Antibody Fv designs against a Geobacter STAS domain protein

A histidine lay at the heart of the site on this Geobacter STAS domain-containing protein, on a largely helical surface that it shared with several leucines and arginines. All structures and binding outcomes here came from computer prediction, and none was measured experimentally.

Target sequence: MPEHADTTARIALSGNWSICCVTDRLSELTTHLGSLLAGREADASTSREICVRDVESIDASGCQLLAVFLRHLRRHGFAPTIVNQPEHVRSSMAMLGFDAELEGTGV

Starting Fv: VH: EVQLVESGGGLVQPGGSLRLSCAASGFTSSTFEMHWVRQAPGKGLEWVAYILGNGALTSYADSVKGRFTISADTSKNTAYLQMNSLRAEDTAVYYCAREDLSNLLGLGFAYWGQGTLVTVSS VL: DIQMTQSPSSLSASVGDRVTITCRASQSIFFYTAWYQQKPGKAPKLLIYSASSLQSGVPSRFSGSGSGTDFTLTISSLQPEDFATYYCQQDDSLRRTFGQGTKVEIK

Predicted starting complex, target first:
């Protein structure tokens, strides 16, 4: 069994995704994107799970950041899926007008 | 300091070939990617092609598909555009451009080269 | 491909005028729109990304708005250095498309 197949395909997001902390989240996502792009191969699996279970809070800045990250993944041929979505994350994204991005990621 | 420099433009007859280069410097990201965008004289901007890495992902505008090939040598931080079966409508200034991946929110082309002119004329 | 229809194709204005340029996408692209300024003989310069975010180093008299299919670039008080051609661009997909341009000329 390939050691890295499904378990290395999950990205876990956590912490505060509000304006006060969005710069740290941006750095974390930029590192994730860089690693994914550097490892991108023509034949490789493109499914990626984005686990949001431990996202503590999220505002419009956090929603936009997540949406842009998912867009970068899709533009580069990945198929991201948001998993373990807490109700407060889903509600915030819907209220702020980002629910279509969640549905577009393979809900 | 971030810099993109195109080269290889010139005059070529219809049906001819030309190879453009785009040398990148000053980027801190380990990920290489590049876009080509062209602009015919007096006209607007037209996206042409994209490459990730040494060709892990490529994409082409329909107007050039089958005639143009994008490639890269990531060890030299350089992308190439091989243009074959050139037509008069390929006459344009060719720019290389890229996003600022160190700023994930910066989706637009933050970096552009100076452009190189390709003239396809008999 | 996603068509970007830009209006007007040209306009004449005086220093100090408020200038508004619009762009319509052929399908919803959420907020994935950028605006560029181009002066003769020069490469385009990014002004606005993600519909409304101002690129670093761009004067605050430039602003962008819109989502979905309709987008606007506004110059609140036109300056002599703002006479140029402006382009909108969708970046919802890897295959980018540009509006046809709006030339802003001195009256």
């Amino acid at each position: 069994m390939p050691e890295h197949a499904d378990t290395t395909a999950r990205i876990a997001l956590s912490g505060n995704w509000s304006i006060c902390c969005v710069t740290d989240r941006l750095s974390e996502l930029t590192t994730h994107l860089g690693s994914l792009l550097a490892g991108r191969e023509a034949d490789a699996s493109t499914s990626r799970e984005i686990c949001v279970r431990d996202v503590e809070s999220i505002d419009a800045s956090g929603c936009q950041l997540l949406a842009v990250f998912l867009r970068h993944l899709r533009r580069h041929g990945f198929a991201p899926t948001i998993v373990n979505q807490p109700e407060h994350v889903r509600s915030s994204m819907a209220m702020l007008g980002f629910d279509a991005e969640l549905e577009g990621t393979g809900v | 300091e971030v810099q993109l420099v195109e080269s290889g433009g010139g005059l070529v007859q219809p049906g001819g070939s030309l190879r453009l280069s785009c040398a990148a410097s000053g980027f801190t990201s380990s990920t290489f990617e590049m876009h080509w965008v062209r602009q015919a004289p007096g006209k607007g901007l037209e996206w042409v092609a994209y490459i990730l890495g040494n060709g892990a992902l490529t994409s082409y505008a329909d107007s050039v598909k089958g005639r143009f090939t994008i490639s890269a040598d990531t060890s030299k931080n350089t992308a190439y555009l091989q243009m074959n079966s050139l037509r008069a409508e390929d006459t344009a200034v060719y720019y290389c451009a890229r996003e600022d991946l160190s700023n994930l929110l910066g989706l637009g082309f933050a970096y552009w080269g100076q452009g190189t002119l390709v003239t396809v004329s008999s | 491909d996603i068509q970007m229809t830009q209006s007007p194709s040209s306009l004449s204005a005086s220093v100090g005028d408020r200038v508004t340029i619009t762009c319509r996408a052929s399908q919803s692209i959420f907020f994935y729109t950028a605006w560029y300024q181009q002066k003769p003989g020069k490469a385009p310069k990014l002004l606005i990304y993600s519909a409304s975010s101002l690129q670093s180093g761009v004067p605050s008299r430039f602003s962008g708005s819109g989502s979905g299919t309709d987008f606007t670039l506004t110059i609140s008080s036109l300056q002599p250095e703002d006479f140029a051609t402006y382009y909108c661009q969708q970046d919802d997909s890897l295959r980018r498309t540009f509006g046809q341009g709006t030339k802003v000329e001195i009256k």

Binder residues are marked HC (heavy chain) or LC (light chain), and unmarked residues belong to the target. Numbering is sequential along each chain. Each design was made from, and compared with, the best one so far, called the incumbent.

Design 1. Three swaps were made in the starting Fv: HC glycine 53 to asparagine, HC leucine 107 to tryptophan and LC tyrosine 32 to leucine. The glycine had no steady contact, the leucine lay against Val68 and His72, and the tyrosine touched Arg71 and hydrogen-bonded to Glu101 and the Ala67 backbone. Predicted binding was stronger, and this became the incumbent. HC Asn53 bonded to the backbone of Leu37 and Arg40, while HC Trp107 spread across Leu33, Leu37, His72, Arg75 and His76. LC Leu32 kept only Arg71, and HC Glu33 and HC Tyr50 lost their bonds to His76. The broad indole ring and new backbone bonds may have outweighed those losses, though no swap was tested alone.

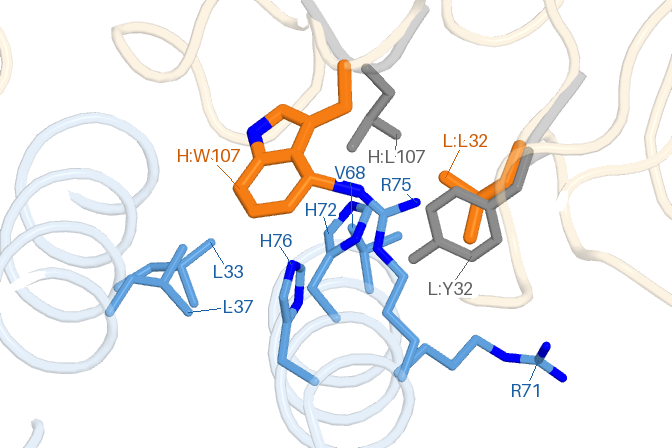
HC leucine 107 to tryptophan and LC tyrosine 32 to leucine near Leu37, Arg71, His72 and Arg75, with the old binder laid onto the new pose (old side chains gray, new ones orange, target residues blue). Only one of the repeated predictions is pictured each time, with dashes for its possible hydrogen bonds; only those that persist from model to model count as bonds in the text.

Design 2. HC threonine 31 to phenylalanine changed a CDR-H1 residue that touched Leu37 and hydrogen-bonded to the Ala38 backbone. The swap strengthened predicted binding and was carried forward. The ring lay over Gly34, Leu37 and Ala38, where the small target residues left room for it. HC Glu33 regained its bond to His76, and HC Asn53 lost the one to Arg40. The gain could have come from the extra packing or from these neighbouring adjustments.

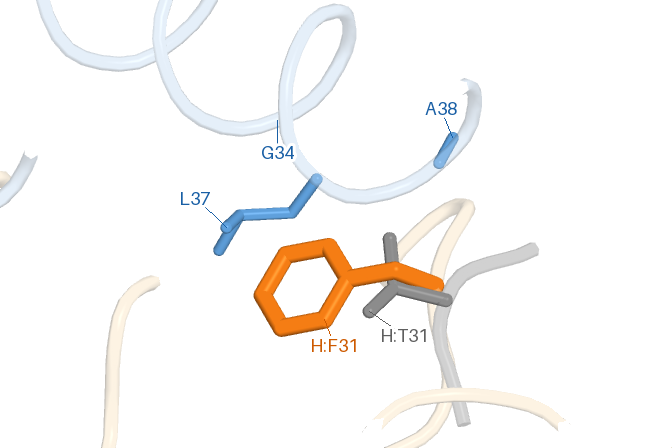
HC threonine 31 to phenylalanine beside Gly34, Leu37 and Ala38.

Design 3. This combined HC asparagine 103 to isoleucine, LC phenylalanine 31 to leucine and LC arginine 96 to alanine. The old residues had respectively touched Leu26, touched Val68 and sat near the like charge of Arg75. Predicted binding was much weaker, and the incumbent stayed. The complex could not be modelled with confidence, so there were no contacts to show which swap did the damage.

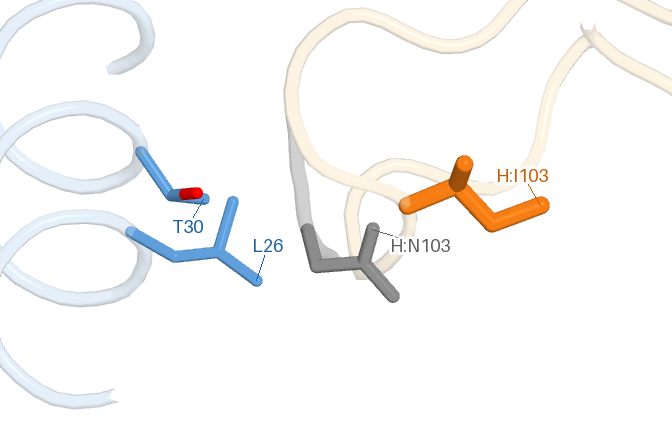
HC asparagine 103 to isoleucine near Leu26 and Thr30, with the variant laid onto the earlier design's pose.

Design 4. Three adjacent CDR-H3 residues changed: HC leucine 104 to isoleucine, HC leucine 105 to threonine and HC glycine 106 to leucine. HC Leu104 had nestled among Leu26, Leu29, Leu33, Val68, Phe69 and His72, with its backbone bonded to Thr30 and His72. HC Leu105 had touched Leu26 and Val68, and the glycine had no steady partner. With stronger predicted binding, this design took over as incumbent. HC Ile104 kept all those contacts and added packing against Thr30 and Leu65. HC Thr105 retained only Leu26, and HC Leu106 found no steady contact. Isoleucine probably fitted this hydrophobic pocket better, although the other swaps may have helped shape the loop.

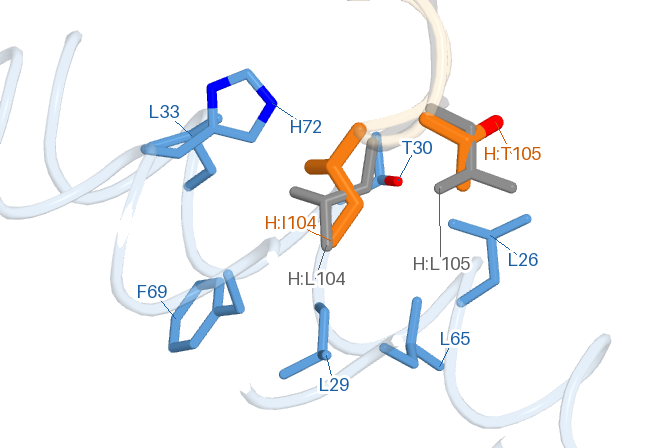
HC leucine 104 to isoleucine and HC leucine 105 to threonine among Leu26, Leu29, Leu33, Leu65, Phe69 and His72.

Design 5. HC phenylalanine 31 to serine removed the ring that covered Gly34, Leu37 and Ala38. Predicted binding was about the same, so the phenylalanine remained. Serine still reached Leu37 and Ala38, while elsewhere LC Phe30 lost touch with Glu101. The ring was apparently dispensable in this background, which argued against crediting design 2 simply to bulk.

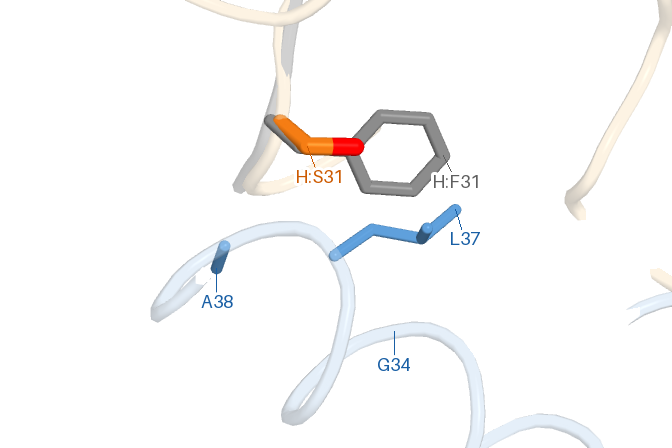
HC phenylalanine 31 to serine beside Gly34, Leu37 and Ala38.

Design 6. HC isoleucine 104 to methionine altered the residue in the pocket between Leu26 and His72. This single swap made predicted binding far weaker and was dropped. Methionine kept Leu26, Leu29, Thr30, Leu33 and Phe69, but lost Leu65, Val68, His72 and both backbone hydrogen bonds. HC Asn103 also came off Leu26. Hydrophobicity alone was evidently insufficient, and a flexible, unbranched side chain may have seated the loop less well.

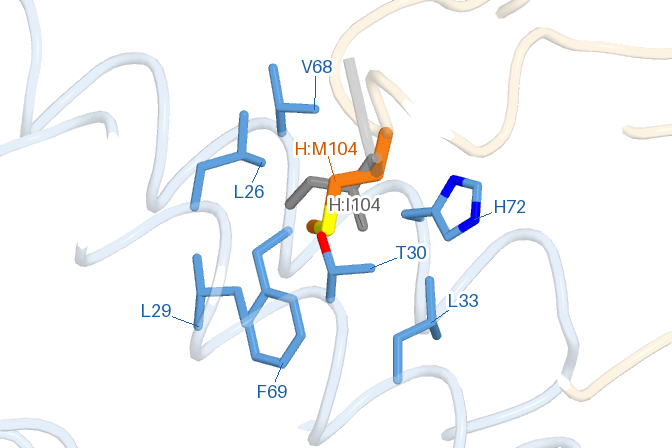
HC isoleucine 104 to methionine among Leu26, Leu29, Leu33, Val68, Phe69 and His72.

Design 7. The swaps were HC alanine 56 to aspartate, LC phenylalanine 30 to tyrosine and LC arginine 96 to alanine. The alanine had rested on Arg40 and Glu41, the phenylalanine on Ala67, Arg71 and Glu101, and the arginine near Arg75. The incumbent held, as predicted binding came out much weaker. HC Asp56 only grazed Arg40, LC Tyr30 touched Arg71 and Phe98 and bonded to Glu101, and LC Ala96 had no steady contact. The Fv shifted, costing HC Ile104 its bond to Thr30 and HC Trp107 its contact with Val68. That disturbance of CDR-H3 plausibly outweighed the new bond.

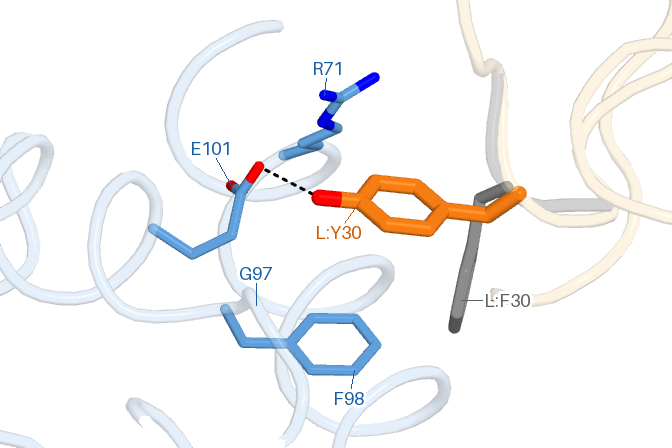
LC phenylalanine 30 to tyrosine near Arg71, Phe98 and Glu101, with the old binder laid onto the new pose.

Design 8. LC isoleucine 29 to glutamate changed a CDR-L1 residue that only brushed Arg71. Predicted binding weakened sharply, and the isoleucine was kept. Glutamate likewise barely reached Arg71. LC Asp91 gained a salt bridge to Arg75, but LC Phe30 left Arg71, HC Thr105 left Leu26, and HC Trp107 lost a hydrogen bond it had made to His72 in the incumbent. This position commonly points inward to support CDR-L1, so a charge there may have unsettled the loop.

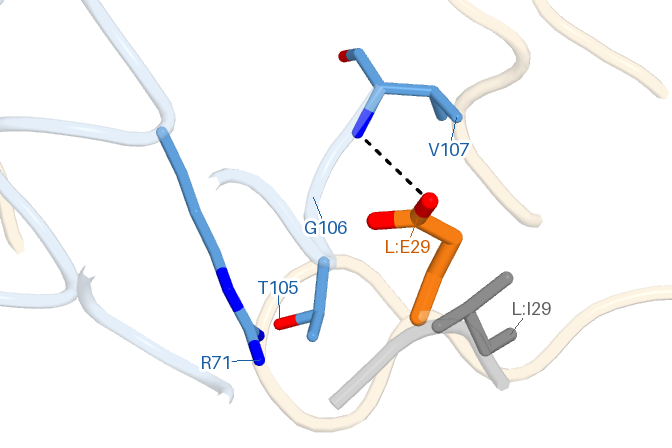
LC isoleucine 29 to glutamate near the target's Arg71, Thr105 and Val107.

Design 9. HC serine 30 to tryptophan came with HC glutamate 99 to aspartate and HC isoleucine 104 to serine. The old serine had skimmed Gly34 and Ala38, the glutamate formed a salt bridge with Arg75, and the isoleucine filled the pocket. Much weaker predicted binding ruled this design out. No reliable pose emerged. A small polar residue in the pocket was a likely cause, but the shortened acid or the bulky tryptophan could also have contributed.

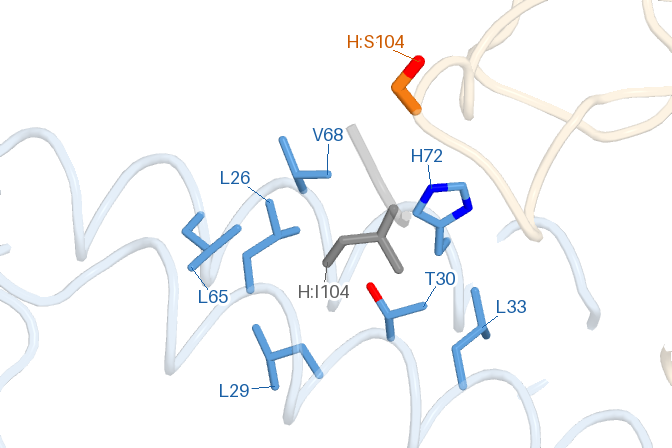
HC isoleucine 104 to serine among Leu26, Leu33, Leu65, Val68 and His72, with the variant laid onto the earlier design's pose.

Design 10. HC isoleucine 104 to leucine restored the original pocket residue, alongside LC aspartate 92 to glycine and LC serine 93 to phenylalanine. The aspartate had formed a salt bridge with Arg71, and the serine had lightly touched Arg75. Predicted binding was far weaker, leaving the incumbent in place. In a shifted pose, HC Leu104 lacked Leu65, Val68, Phe69 and the backbone bonds, LC Gly92 grazed Gln64, and LC Phe93 met Phe98. Since leucine had sat well in earlier designs, the CDR-L3 swaps and the lost salt bridge probably shared the blame.

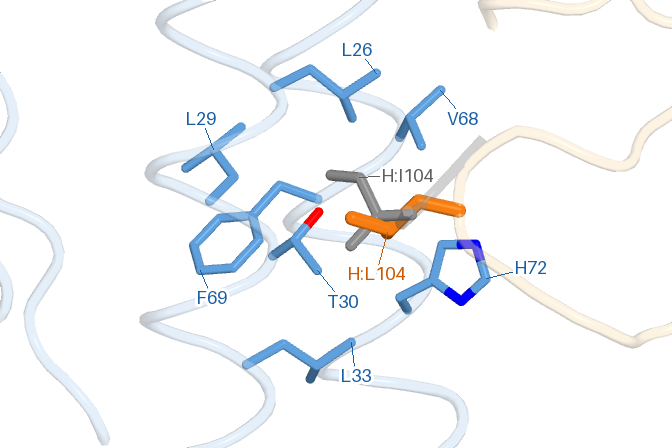
HC isoleucine 104 to leucine among Leu26, Leu29, Leu33, Val68, Phe69 and His72.

Design 11. This grouped HC phenylalanine 31 to asparagine, HC asparagine 103 to methionine and LC phenylalanine 30 to arginine. The old residues had covered, in turn, the patch around Leu37, Leu26, and the surface of Ala67, Arg71 and Glu101. The result was weaker predicted binding, and none of the swaps was kept. HC Asn31 bonded to the Gly34 and Ala38 backbone, and HC Met103 still touched Leu26. LC Arg30 formed a salt bridge with Glu101 but lay close to Arg71, so repulsion and lost ring packing may have cancelled the benefit.

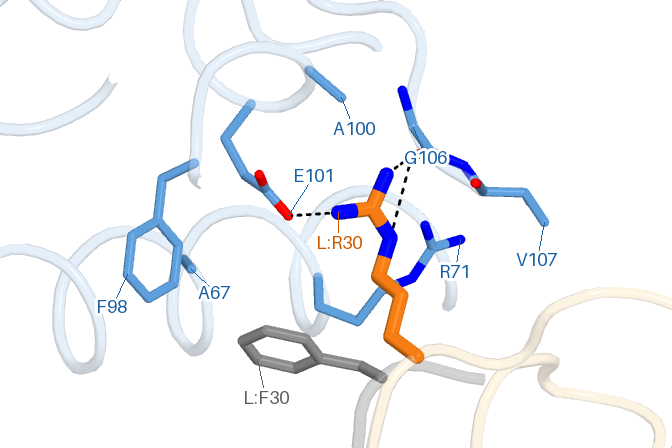
LC phenylalanine 30 to arginine near Ala67, Arg71 and Glu101.

Design 12. HC alanine 56 to arginine replaced the small CDR-H2 side chain resting on Arg40 and Glu41. Predicted binding was weaker, so the alanine stayed. Arginine made only glancing contact with Leu36, Gly39, Glu41 and Phe78, and formed no salt bridge. A methyl group seemed to fit against this target loop more closely than a long, charged chain.

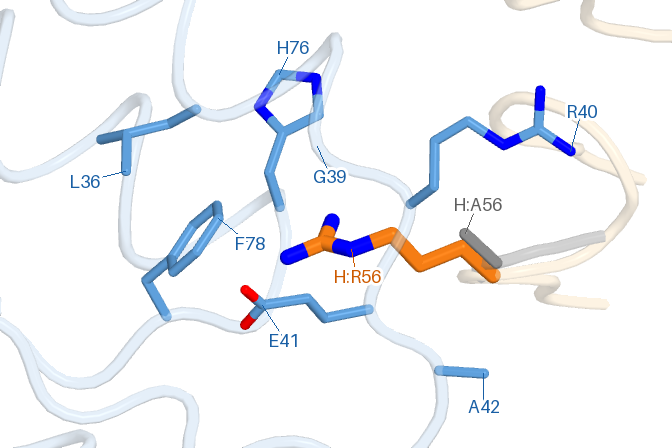
HC alanine 56 to arginine near Leu36, Gly39, Arg40, Glu41 and Phe78.

Design 13. LC phenylalanine 31 to tyrosine added a hydroxyl to a ring lying against Gln64 and Val68. Predicted binding hardly changed, and the incumbent was retained. Tyrosine touched and hydrogen-bonded to Gln64 but gave up Val68, roughly an even trade. HC Trp107 also lost its bond to His72, which suggested that this bond was not essential by itself.

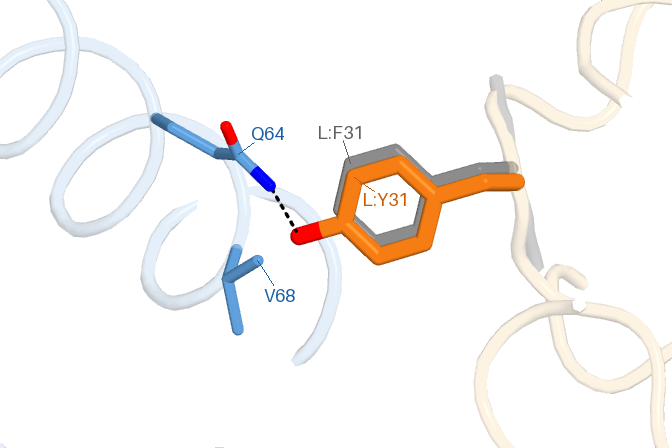
LC phenylalanine 31 to tyrosine beside Gln64 and Val68.

Design 14. LC isoleucine 29 to lysine put a positive charge at the position that brushed Arg71. The swap weakened predicted binding and was not kept. Lysine had no steady target contact, LC Phe31 left Gln64, and LC Leu32 left Arg71. New contacts from LC Asp91 to Arg75 and LC Leu94 to His76 did not compensate. With both charges now disfavored, a structural role for the isoleucine looked more likely.

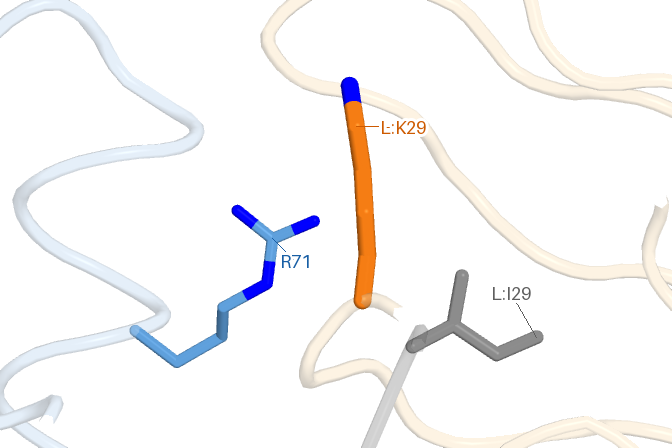
LC isoleucine 29 to lysine near Arg71.

Design 15. HC alanine 56 to histidine was joined by LC isoleucine 29 to aspartate and LC arginine 96 to tyrosine. The old residues had rested on Arg40 and Glu41, brushed Arg71, and lain near Arg75, respectively. Predicted binding proved much weaker, and the incumbent stood. Yet each new residue made a polar contact: HC His56 with the Arg40 backbone, LC Asp29 with Arg71, and LC Tyr96 with Arg75. LC Phe30 and LC Leu32 both came off Arg71, so disturbed CDR-L1 packing may have cost more than those bonds supplied.

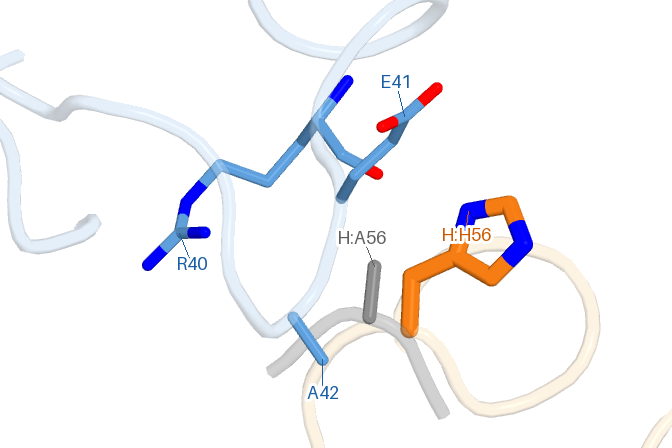
HC alanine 56 to histidine beside Arg40, Glu41 and Ala42.

The best overall was design 4, which included the swaps from designs 1 and 2. It had a confidently modelled interface and much stronger predicted binding than the starting Fv.

Final Fv: VH: EVQLVESGGGLVQPGGSLRLSCAASGFTSSFFEMHWVRQAPGKGLEWVAYILNNGALTSYADSVKGRFTISADTSKNTAYLQMNSLRAEDTAVYYCAREDLSNITLWGFAYWGQGTLVTVSS VL: DIQMTQSPSSLSASVGDRVTITCRASQSIFFLTAWYQQKPGKAPKLLIYSASSLQSGVPSRFSGSGSGTDFTLTISSLQPEDFATYYCQQDDSLRRTFGQGTKVEIK

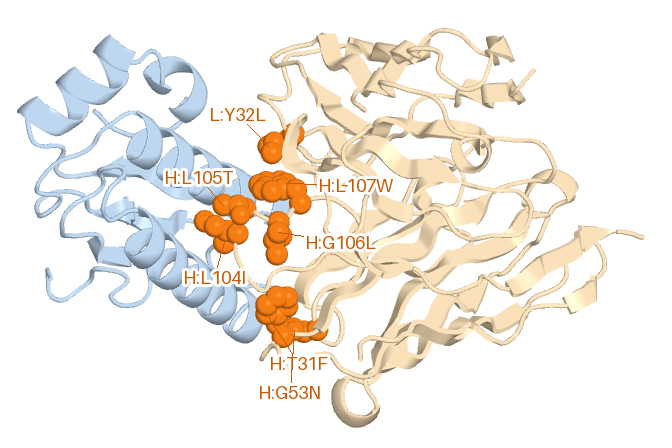
The whole final complex, with the target pale blue, the binder pale orange and side chains that differ from the start as orange spheres.

The predictions favored a branched hydrophobic residue at HC 104, preferably isoleucine, in the pocket lined by Leu26, Leu29, Leu33, Leu65, Val68 and Phe69, with its backbone bonded to Thr30 and His72. The best design also laid HC Trp107 across Val68, Arg71, His72 and Arg75, and bonded HC Asn53 to the Leu37 backbone and HC Glu33 to His76. Its acids at HC 99 and LC 92 paired with Arg75 and Arg71, and LC Phe30 packed beside Arg71, although none of these positions was tested alone. A small residue suited HC 56, while HC 31 accepted phenylalanine or serine, and LC 31 phenylalanine or tyrosine.

The predictions disfavored methionine at HC 104, a charge at LC 29 and arginine at HC 56. Every design that replaced LC Arg96 had much weaker predicted binding despite removing a like charge near Arg75, though other swaps always came with it. Added hydrogen bonds and salt bridges generally did not make up for lost packing in CDR-H3 or CDR-L1.